Student: The target is an alpha-amylase SusG-like C-terminal domain-containing protein from Hymenobacter, possibly just one domain of it, and the binder is an antibody Fv.

Target: MHKLLLAEKRAYKQLLGARVGSAALRVGTPTAYSTANVCAFTKTAGSEQAFVVANVRNSTQAYPLPATLANTTWTYALTGGSFTLGTTLALPAYGYLVLKK

Starting design: VH: EVQLVESGGGLVQPGGSLKLSCAASGFTISNRWIHWVRQASGKGLEWVGRIKPKSDGSATAYAASMRGRLTISRDDSKNTAFLQMNSLKSDDTAMYYCVIALNSSFTQWGQGTLVTVSS VL: DIVMTQSPLSLSVTPGEPASISCRSSQSVEIGKNMNALEWYLQKPGQSPQPLIYLASNRFSGVPDRFSGSGSGTDFTLKIIRVEAEDAGTYYCMQNVQVPRTFGQGTRLEIK

The predicted pose of the binder on its target:
């Protein structure tokens, strides 16, 4: 089983649920920020952005955020809660987030 | 040094109005969400509302108990956020904190400003 | 609104002994796979609140490793493995899964 593909499939399920409310997820231009252990990318359409980040490993990963994303504040794609990205993000085994702004 | 400083609290009569300020120094607020949280004496914390960055249309949200009586605003050129409170009641008496997240792991709180609503 | 319920509301602990504080939410605070929007704060006497834990289990920078958070879904725990005098204060959990953000009622920790 491809661990990267599994994590992408799980994040993709959340992406399908979020696409109704996000032009960035539907038609946005992707930018990759992946590491060996973490699949990460943004999608941008005009002023709208989405950020998807998924740990593809069965252990906790500390994902170093790119400078352009560090210290920025987003909302959870399916709820109204806020999340401020730091300089690192600790992701549990196979953990993932879908964020928008 | 990174600071948030609230001001504008004081004694006001029921039915009155008050405008609180939250001045930031050591960083810029233009890309930050600004929250207000209050705490009545000897009680717990209560989220009051927030305002998004101008780039997100400065959209606001408020706790249901406060809806219609509060307006949160920002002036990014002065690095300052505001909480306008109207139709104040005695149970609005509380310490009011301005809150933001700075860098990844931190929620920055001001020291608070006390609002007392009493005859 | 999501109701956050803490227990106990007060506890008194001898220095060096463990402390454990529970937080229960009226609905799930999960925001993604294995990701829970649950935060812990400490308010020391006479001070504004300070952050301790985010995403249920991650310590904020500068928080001693004697603090740990755990739990998922609706049930969460903050533990202090060896309480020190400086840990005295009121501990709050908070959900950030949806608007409005809501806090637990607080747990006052006193040092014997």
């Amino acid at each position: 089983m491809h661990k990267l593909l599994l994590a992408e499939k799980r994040a993709y399920k959340q992406l399908l649920g979020a696409r109704v409310g996000s032009a960035a997820l539907r038609v946005g231009t992707p930018t990759a920020y992946s590491t060996a252990n973490v699949c990460a990318f943004t999608k941008t359409a005009g002023s709208e952005q989405a950020f998807v980040v998924a740990n593809v490993r069965n252990s906790t990963q500390a994902y170093p955020l790119p400078a352009t994303l560090a210290n920025t504040t987003w909302t959870y794609a399916l709820t109204g809660g806020s999340f401020t990205l730091g300089t690192t993000l600790a992701l549990p085994a196979y953990g993932y987030l879908v964020l928008k702004k | 040094e990174v600071q948030l400083v609230e001001s504008g609290g004081g004694l006001v009569q029921p039915g009155g109005s008050l405008k609180l300020s939250c001045a930031a120094s050591g960083f810029t607020i233009s890309n930050r969400w600004i929250h207000w949280v209050r705490q009545a004496s000897g009680k717990g914390l209560e989220w009051v509302g927030r305002i998004k960055p101008k780039s997100d249309g400065s959209a606001t949200a408020y706790a249901a108990s406060m809806r219609g009586r509060l307006t949160i605003s920002r002036d990014d050129s002065k690095n300052t956020a505001f909480l306008q409170m109207n139709s104040l009641k005695s149970d609005d008496t509380a310490m009011y904190y301005c809150v933001i997240a700075l860098n990844s792991s931190f929620t920055q709180w001001g020291q608070g400003t006390l609002v007392t609503v009493s005859s | 609104d999501i109701v956050m319920t803490q227990s106990p509301l007060s506890l008194s602990v001898t220095p060096g002994e463990p402390a454990s504080i529970s937080c229960r939410s009226s609905q799930s605070v999960e925001i993604g796979k294995n990701m829970n929007a649950l935060e812990w704060y400490l308010q020391k006497p006479g001070q504004s609140p300070q952050p301790l834990i985010y995403l249920a289990s991650n310590r904020f920078s500068g928080v001693p490793d004697r603090f740990s958070g755990s739990g998922s879904g609706t049930d969460f725990t903050l533990k202090i493995i060896r309480v020190e005098a400086e840990d005295a204060g009121t501990y709050y959990c908070m959900q950030n899964v949806q608007v409005p953000r809501t806090f637990g009622q607080g747990t006052r920790l006193e040092i014997k």

How does this design sit on the target?

Tutor: It has no dependable placement. Every structure and binding outcome we discuss is a computed prediction, not a measurement. Numbering runs sequentially along each chain; antibody residues carry HC or LC for heavy or light chain, and unprefixed residues are the target's. Each step mutates the parent, the best design so far.

Student: What do HC W33Y and LC N58Y together do to the interaction?

Tutor: They are predicted to loosen it. CDR-H1 gets a smaller aromatic ring and CDR-L2 trades a small amide for a bulky one of those rings. Neither design has a reliable pose, so contacts cannot assign blame. The parent stays.

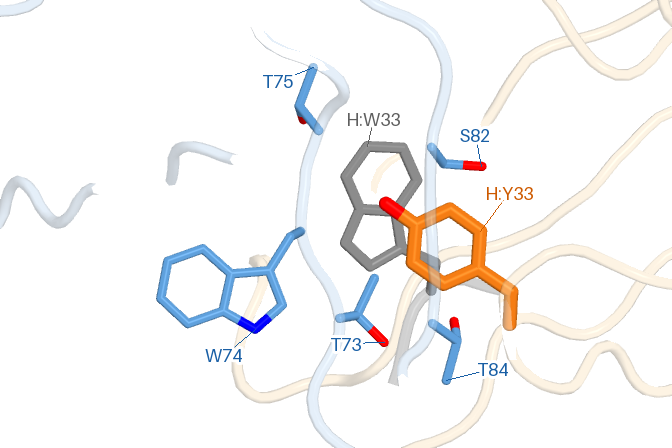
HC W33Y near target T73, T75 and S82, with the old side chain gray, the new one orange and target residues blue. These views use one predicted model apiece and draw its polar contacts as dashes; some don't hold up in repeat predictions, and the text doesn't count them.

Student: Can LC M35R out-bind the parent?

Tutor: No, it falls short in the prediction. A flexible, oily side chain in CDR-L1 becomes charged, which could be costly to bury, but with the placement unsettled that is a guess.

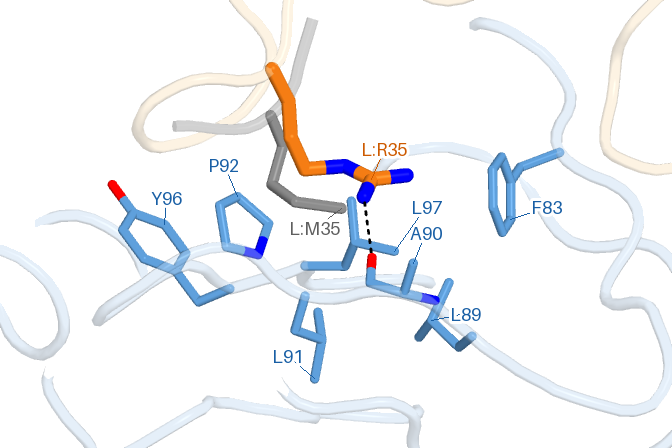
LC M35R with target L91, P92 and L97.

Student: Is HC S105H a weaker or stronger partner?

Tutor: Weaker, the model suggests. An imidazole ring replaces a small hydroxyl side chain in CDR-H3, and no trustworthy contacts emerge to explain the loss.

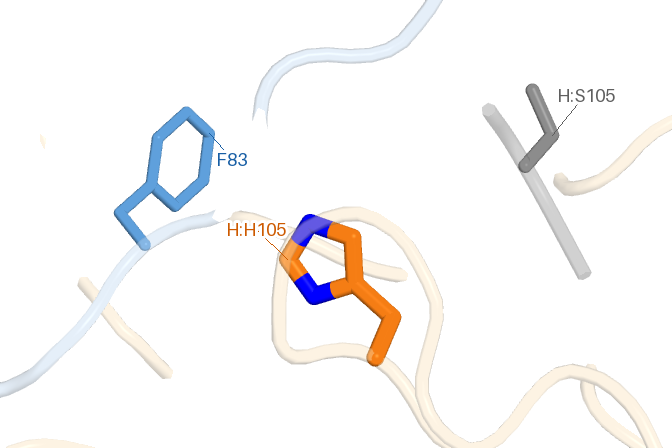
HC S105H near target F83, with the old binder overlaid on the new pose.

Student: If LC K33R and LC N34F were the only differences from the parent, would binding remain the same?

Tutor: Yes, predicted binding is about the same. CDR-L1 keeps its positive charge and gains an aromatic ring, still without a settled pose. The mutations could be neutral or could cancel out; neither is kept.

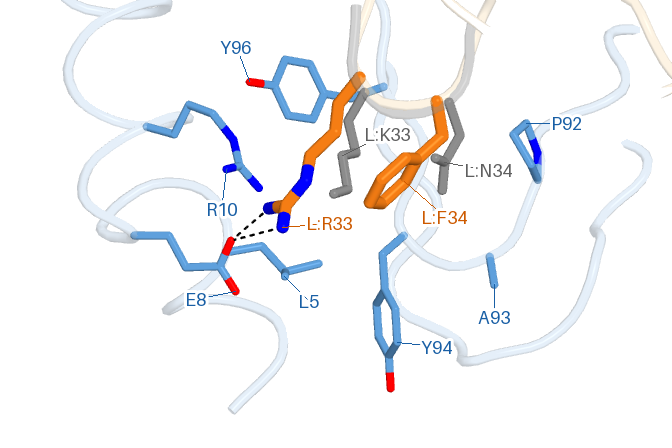
LC K33R and LC N34F with target R10, Y94 and Y96.

Student: Would LC N58Y alone bind weaker than the parent, or stronger?

Tutor: Weaker, the prediction says. This CDR-L2 tyrosine is unfavorable even without HC W33Y, though the uncertain pose hides why.

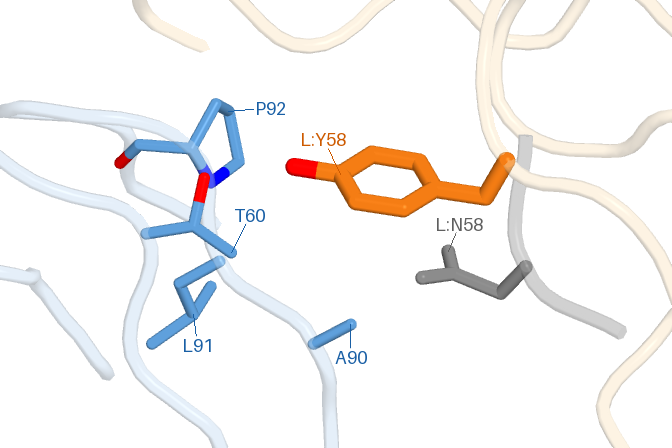
LC N58Y with target A90, L91 and P92.

Student: What does LC L55E do to the interaction?

Tutor: It loosens the modelled interaction. A hydrophobic CDR-L2 side chain becomes a carboxylate, which generally needs water or a polar partner. The placement is too doubtful to confirm that explanation.

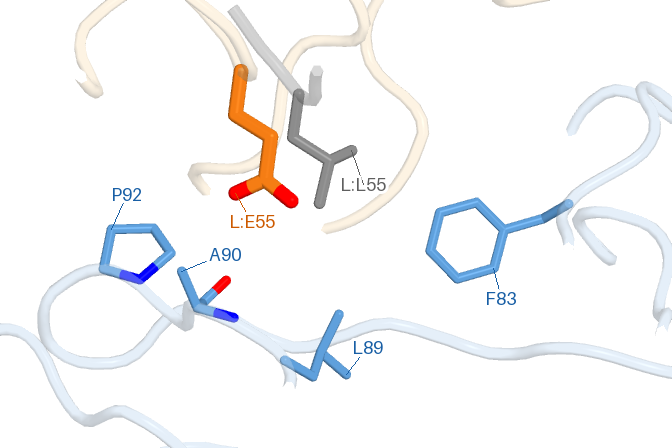
LC L55E with target F83, L89 and A90.

Student: Can LC N96Y out-bind the parent?

Tutor: No, it is predicted to fall short. A compact hydrogen-bonding amide in CDR-L3 gives way to a large ring, and again there is no credible interface to interpret.

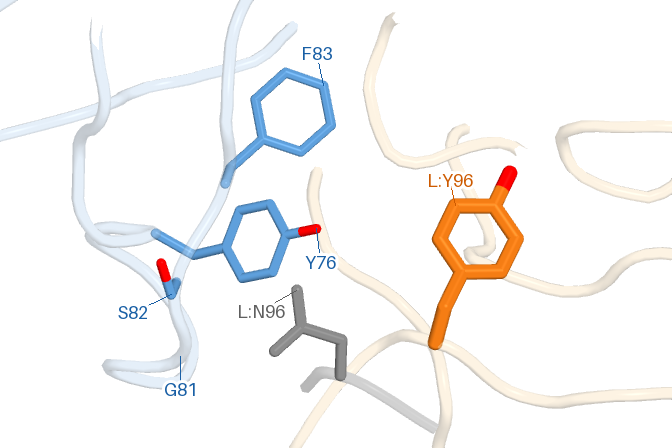
LC N96Y with target Y76, G81 and S82.

Student: Is LC A37L a weaker or stronger partner?

Tutor: Weaker, it appears from the model. Leucine needs more room than this CDR-L1 alanine, so crowding is conceivable, but the pose remains unresolved. The starting design is still the parent.

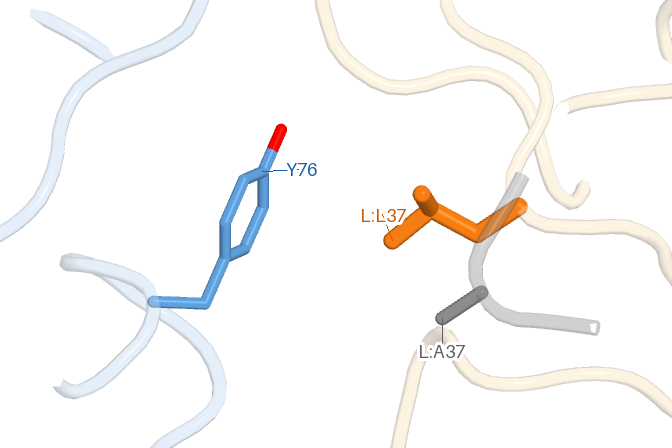
LC A37L beside target Y76.

Student: If HC S104Q were the only difference, would binding remain the same?

Tutor: No, predicted binding increases, and a definite pose appears. The CDR-H3 glutamine lies against F83 and G86, pairs backbone to backbone with strand residue T84, and hydrogen-bonds to the backbone of G86 and T88. Its longer reach plausibly anchors the loop where serine cannot. This becomes the parent.

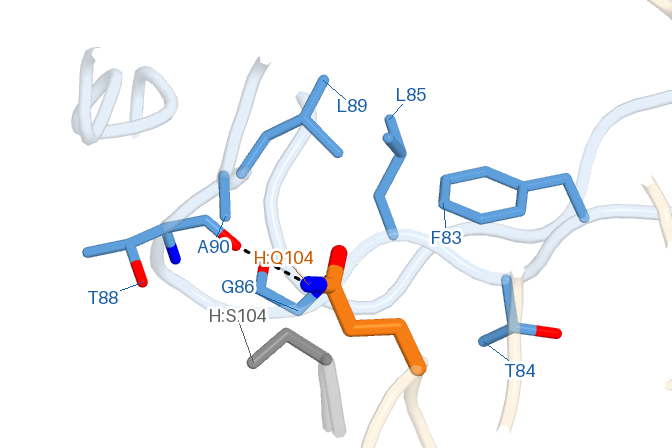
HC S104Q with target F83, T84, G86 and T88.

Student: Would HC Q104P bind weaker or stronger?

Tutor: Stronger, by the prediction. The glutamine's hydrogen bonds and F83 contact disappear, and proline nestles against T84, L85 and G86. LC M35 also leaves L91. Proline may compensate by stiffening CDR-H3; evidently the amide is not essential. Proline is carried forward.

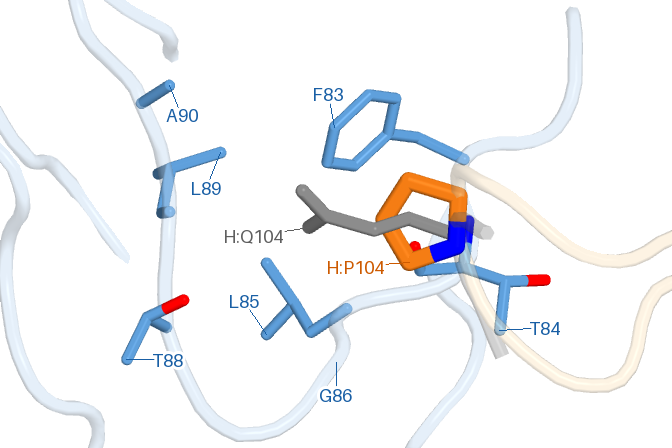
HC Q104P with target T84, L85 and G86.

Student: What does HC L102E do to the interaction?

Tutor: It loosens it greatly in the model. This CDR-H3 leucine only grazes N71 and T84, and glutamate grazes just T84. HC P104 loses L85, while LC K33 gains a backbone bond with Y96 and LC M35 regains L91. Such light contacts hardly explain the drop; perhaps the unpartnered charge disturbs the loop. Leucine stays.

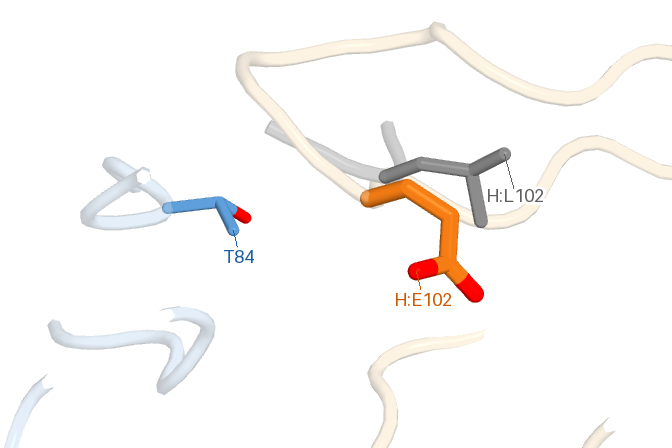
HC L102E beside target T84.

Student: Can LC K33I out-bind the parent?

Tutor: No, it is predicted to fall far short. The CDR-L1 lysine rests against R10, Y94 and Y96, despite sharing R10's positive charge. Isoleucine removes that repulsion, keeps R10 and Y96, swaps Y94 for A11 and bonds to Y96 through the backbone, while LC M35 touches L91. That looks attractive, so the contacts leave the loss unexplained. Lysine stays.

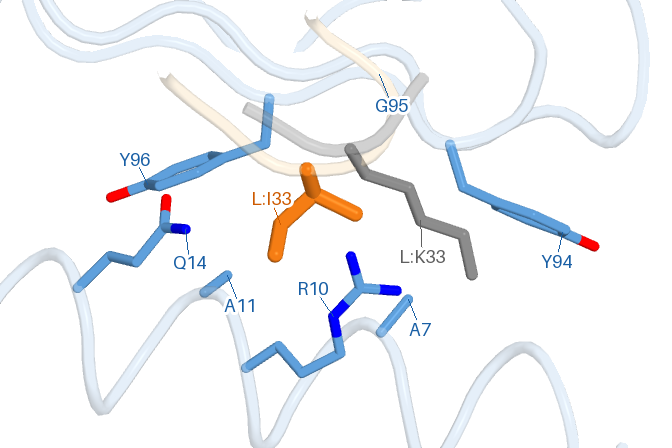
LC K33I with target R10, A11, Y94 and Y96.

Student: With HC P104I and LC G32V, is the binder a weaker or stronger partner?

Tutor: Stronger, according to the model. HC I104 exchanges proline's packing along T84 to G86 for contact with F83, and restores the backbone bond with T84. In CDR-L1, glycine only brushes Y96, whereas valine presses against it. HC R32 gains a hydrogen bond to the N71 backbone and LC M35 reaches G95, while LC K33 eases off Y94 and Y96, and LC N34 off P92.

Both mutations put a branched hydrophobic group against an aromatic ring, a plausible benefit, but their shares cannot be separated. Both enter the parent.

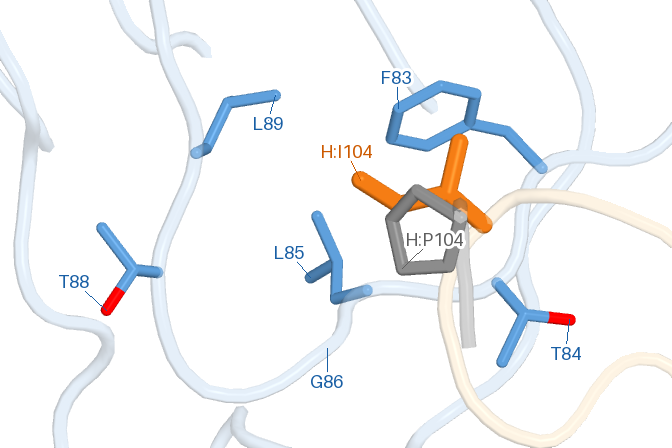
HC P104I with target F83, T84 and L85.

Student: If HC I104V were the only difference, would binding remain the same?

Tutor: No, it is expected to decrease. Valine, one carbon shorter, holds no lasting target contact, losing both F83 and the backbone bond with T84. HC A101 now leans on T84 and LC N96 gains a hydrogen bond to S82, apparently not enough. Isoleucine's extra reach seems to matter, and it stays.

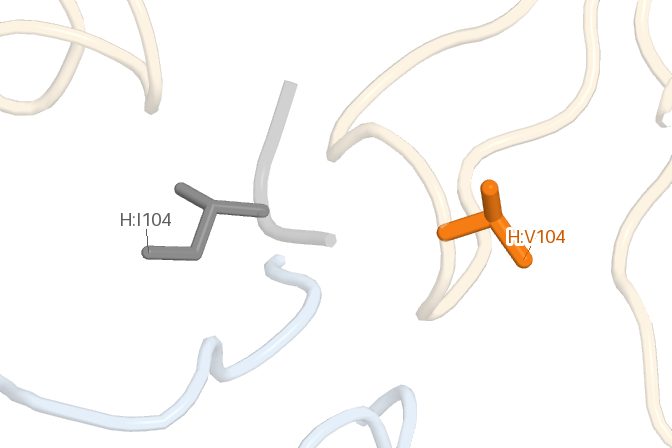
HC I104V, with the old binder overlaid on the new pose and no target residue near enough to draw.

Student: Would LC K33R with LC V97A bind weaker or stronger?

Tutor: Much weaker, the prediction says. Lysine only skims Q14 and Y96; arginine makes a hydrogen bond through its backbone to Q14 but lies against positively charged R10. In CDR-L3, alanine keeps valine's backbone bonds with T79 and G81 yet loses its packing on T79. HC R32 loses its N71 bond, and HC I104 picks up G86. Either mutation could be responsible, and neither is kept.

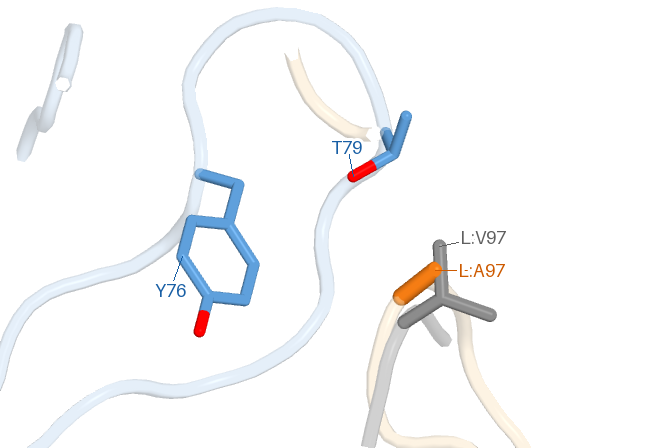
LC V97A with target Y76 and T79.

Student: What does LC M35F do to the interaction?

Tutor: It sharply loosens the predicted interaction. Methionine fits against P92, G95 and L97. Phenylalanine keeps P92 and L97 but trades G95 for L89 and L91, and LC N34 regains P92. Meanwhile HC I104 loses its backbone bond with T84. The rigid ring may shift the whole binder where methionine can flex to fit. Methionine stays.

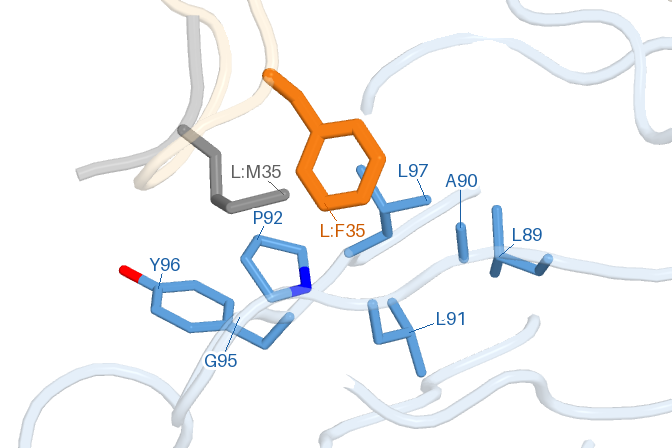
LC M35F with target L89, L91, P92 and L97.

Student: Can LC K33R alone out-bind the parent?

Tutor: No, it falls far short in the model. Again arginine bonds to Q14 and crowds R10, HC I104 gains G86, and HC R32 loses N71. So this mutation suffices for a large loss, leaving the cost of LC V97A unknown. Its earlier tie, alongside LC N34F, came without a settled pose. Repulsion may contribute, but uncharged isoleucine also fares badly here, so lysine's shape and flexibility may matter too.

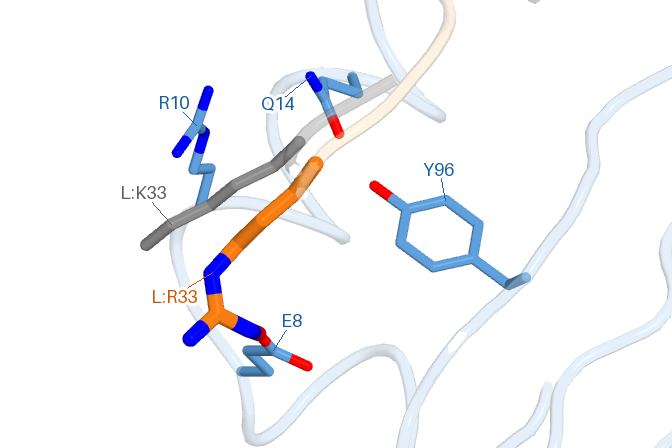
LC K33R with target R10, Q14 and Y96.

Student: Which design is best overall?

Tutor: The one carrying HC S104I and LC G32V. It has a well-defined computed interface and is predicted to bind far better than the start.

Final design: VH: EVQLVESGGGLVQPGGSLKLSCAASGFTISNRWIHWVRQASGKGLEWVGRIKPKSDGSATAYAASMRGRLTISRDDSKNTAFLQMNSLKSDDTAMYYCVIALNISFTQWGQGTLVTVSS VL: DIVMTQSPLSLSVTPGEPASISCRSSQSVEIVKNMNALEWYLQKPGQSPQPLIYLASNRFSGVPDRFSGSGSGTDFTLKIIRVEAEDAGTYYCMQNVQVPRTFGQGTRLEIK

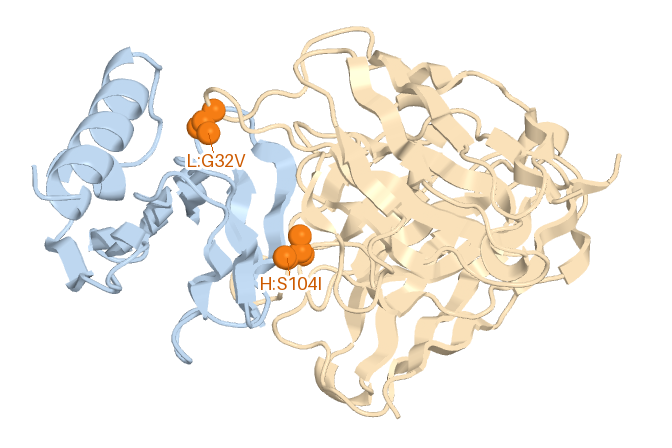
The final complex, with the target pale blue, the binder pale orange and side chains that differ from the start as orange spheres.

Student: What does this target want from a binder?

Tutor: The predictions favor backbone hydrogen bonds along the stretch from T79 to G86, supported by fitted hydrophobic packing. HC I104 pairs with T84 and covers F83, flanked by HC A101 bonding to T84 and HC N103 to G86. LC V97 holds T79 and G81, while polar LC N96 and LC R101 bond to S82. Position HC 104 accepts varied chemistry, but in the final setting isoleucine's length is preferred to valine's.

Around that stretch, the models favor aliphatic groups against the target's aromatic rings: LC L55 on F83, LC I31 and LC A37 on Y76, and LC V32 on Y96. Flexible LC M35 covers P92, G95 and L97, and HC W33 spans T73, T75 and S82. HC R32 and LC N58 add hydrogen bonds to the backbone of N71 and A90. Several of these residues are never varied alone, so their importance is inferred from contacts.

The predictions disfavor glutamate at HC 102, arginine or phenylalanine at LC 35, and arginine or isoleucine in place of LC K33. With less certainty, since those variants have no settled pose, they also disfavor glutamate at LC 55 and the bulkier replacements at HC 105, LC 37, LC 58 and LC 96. An added contact seems to help only when the rest of the interface can accommodate it.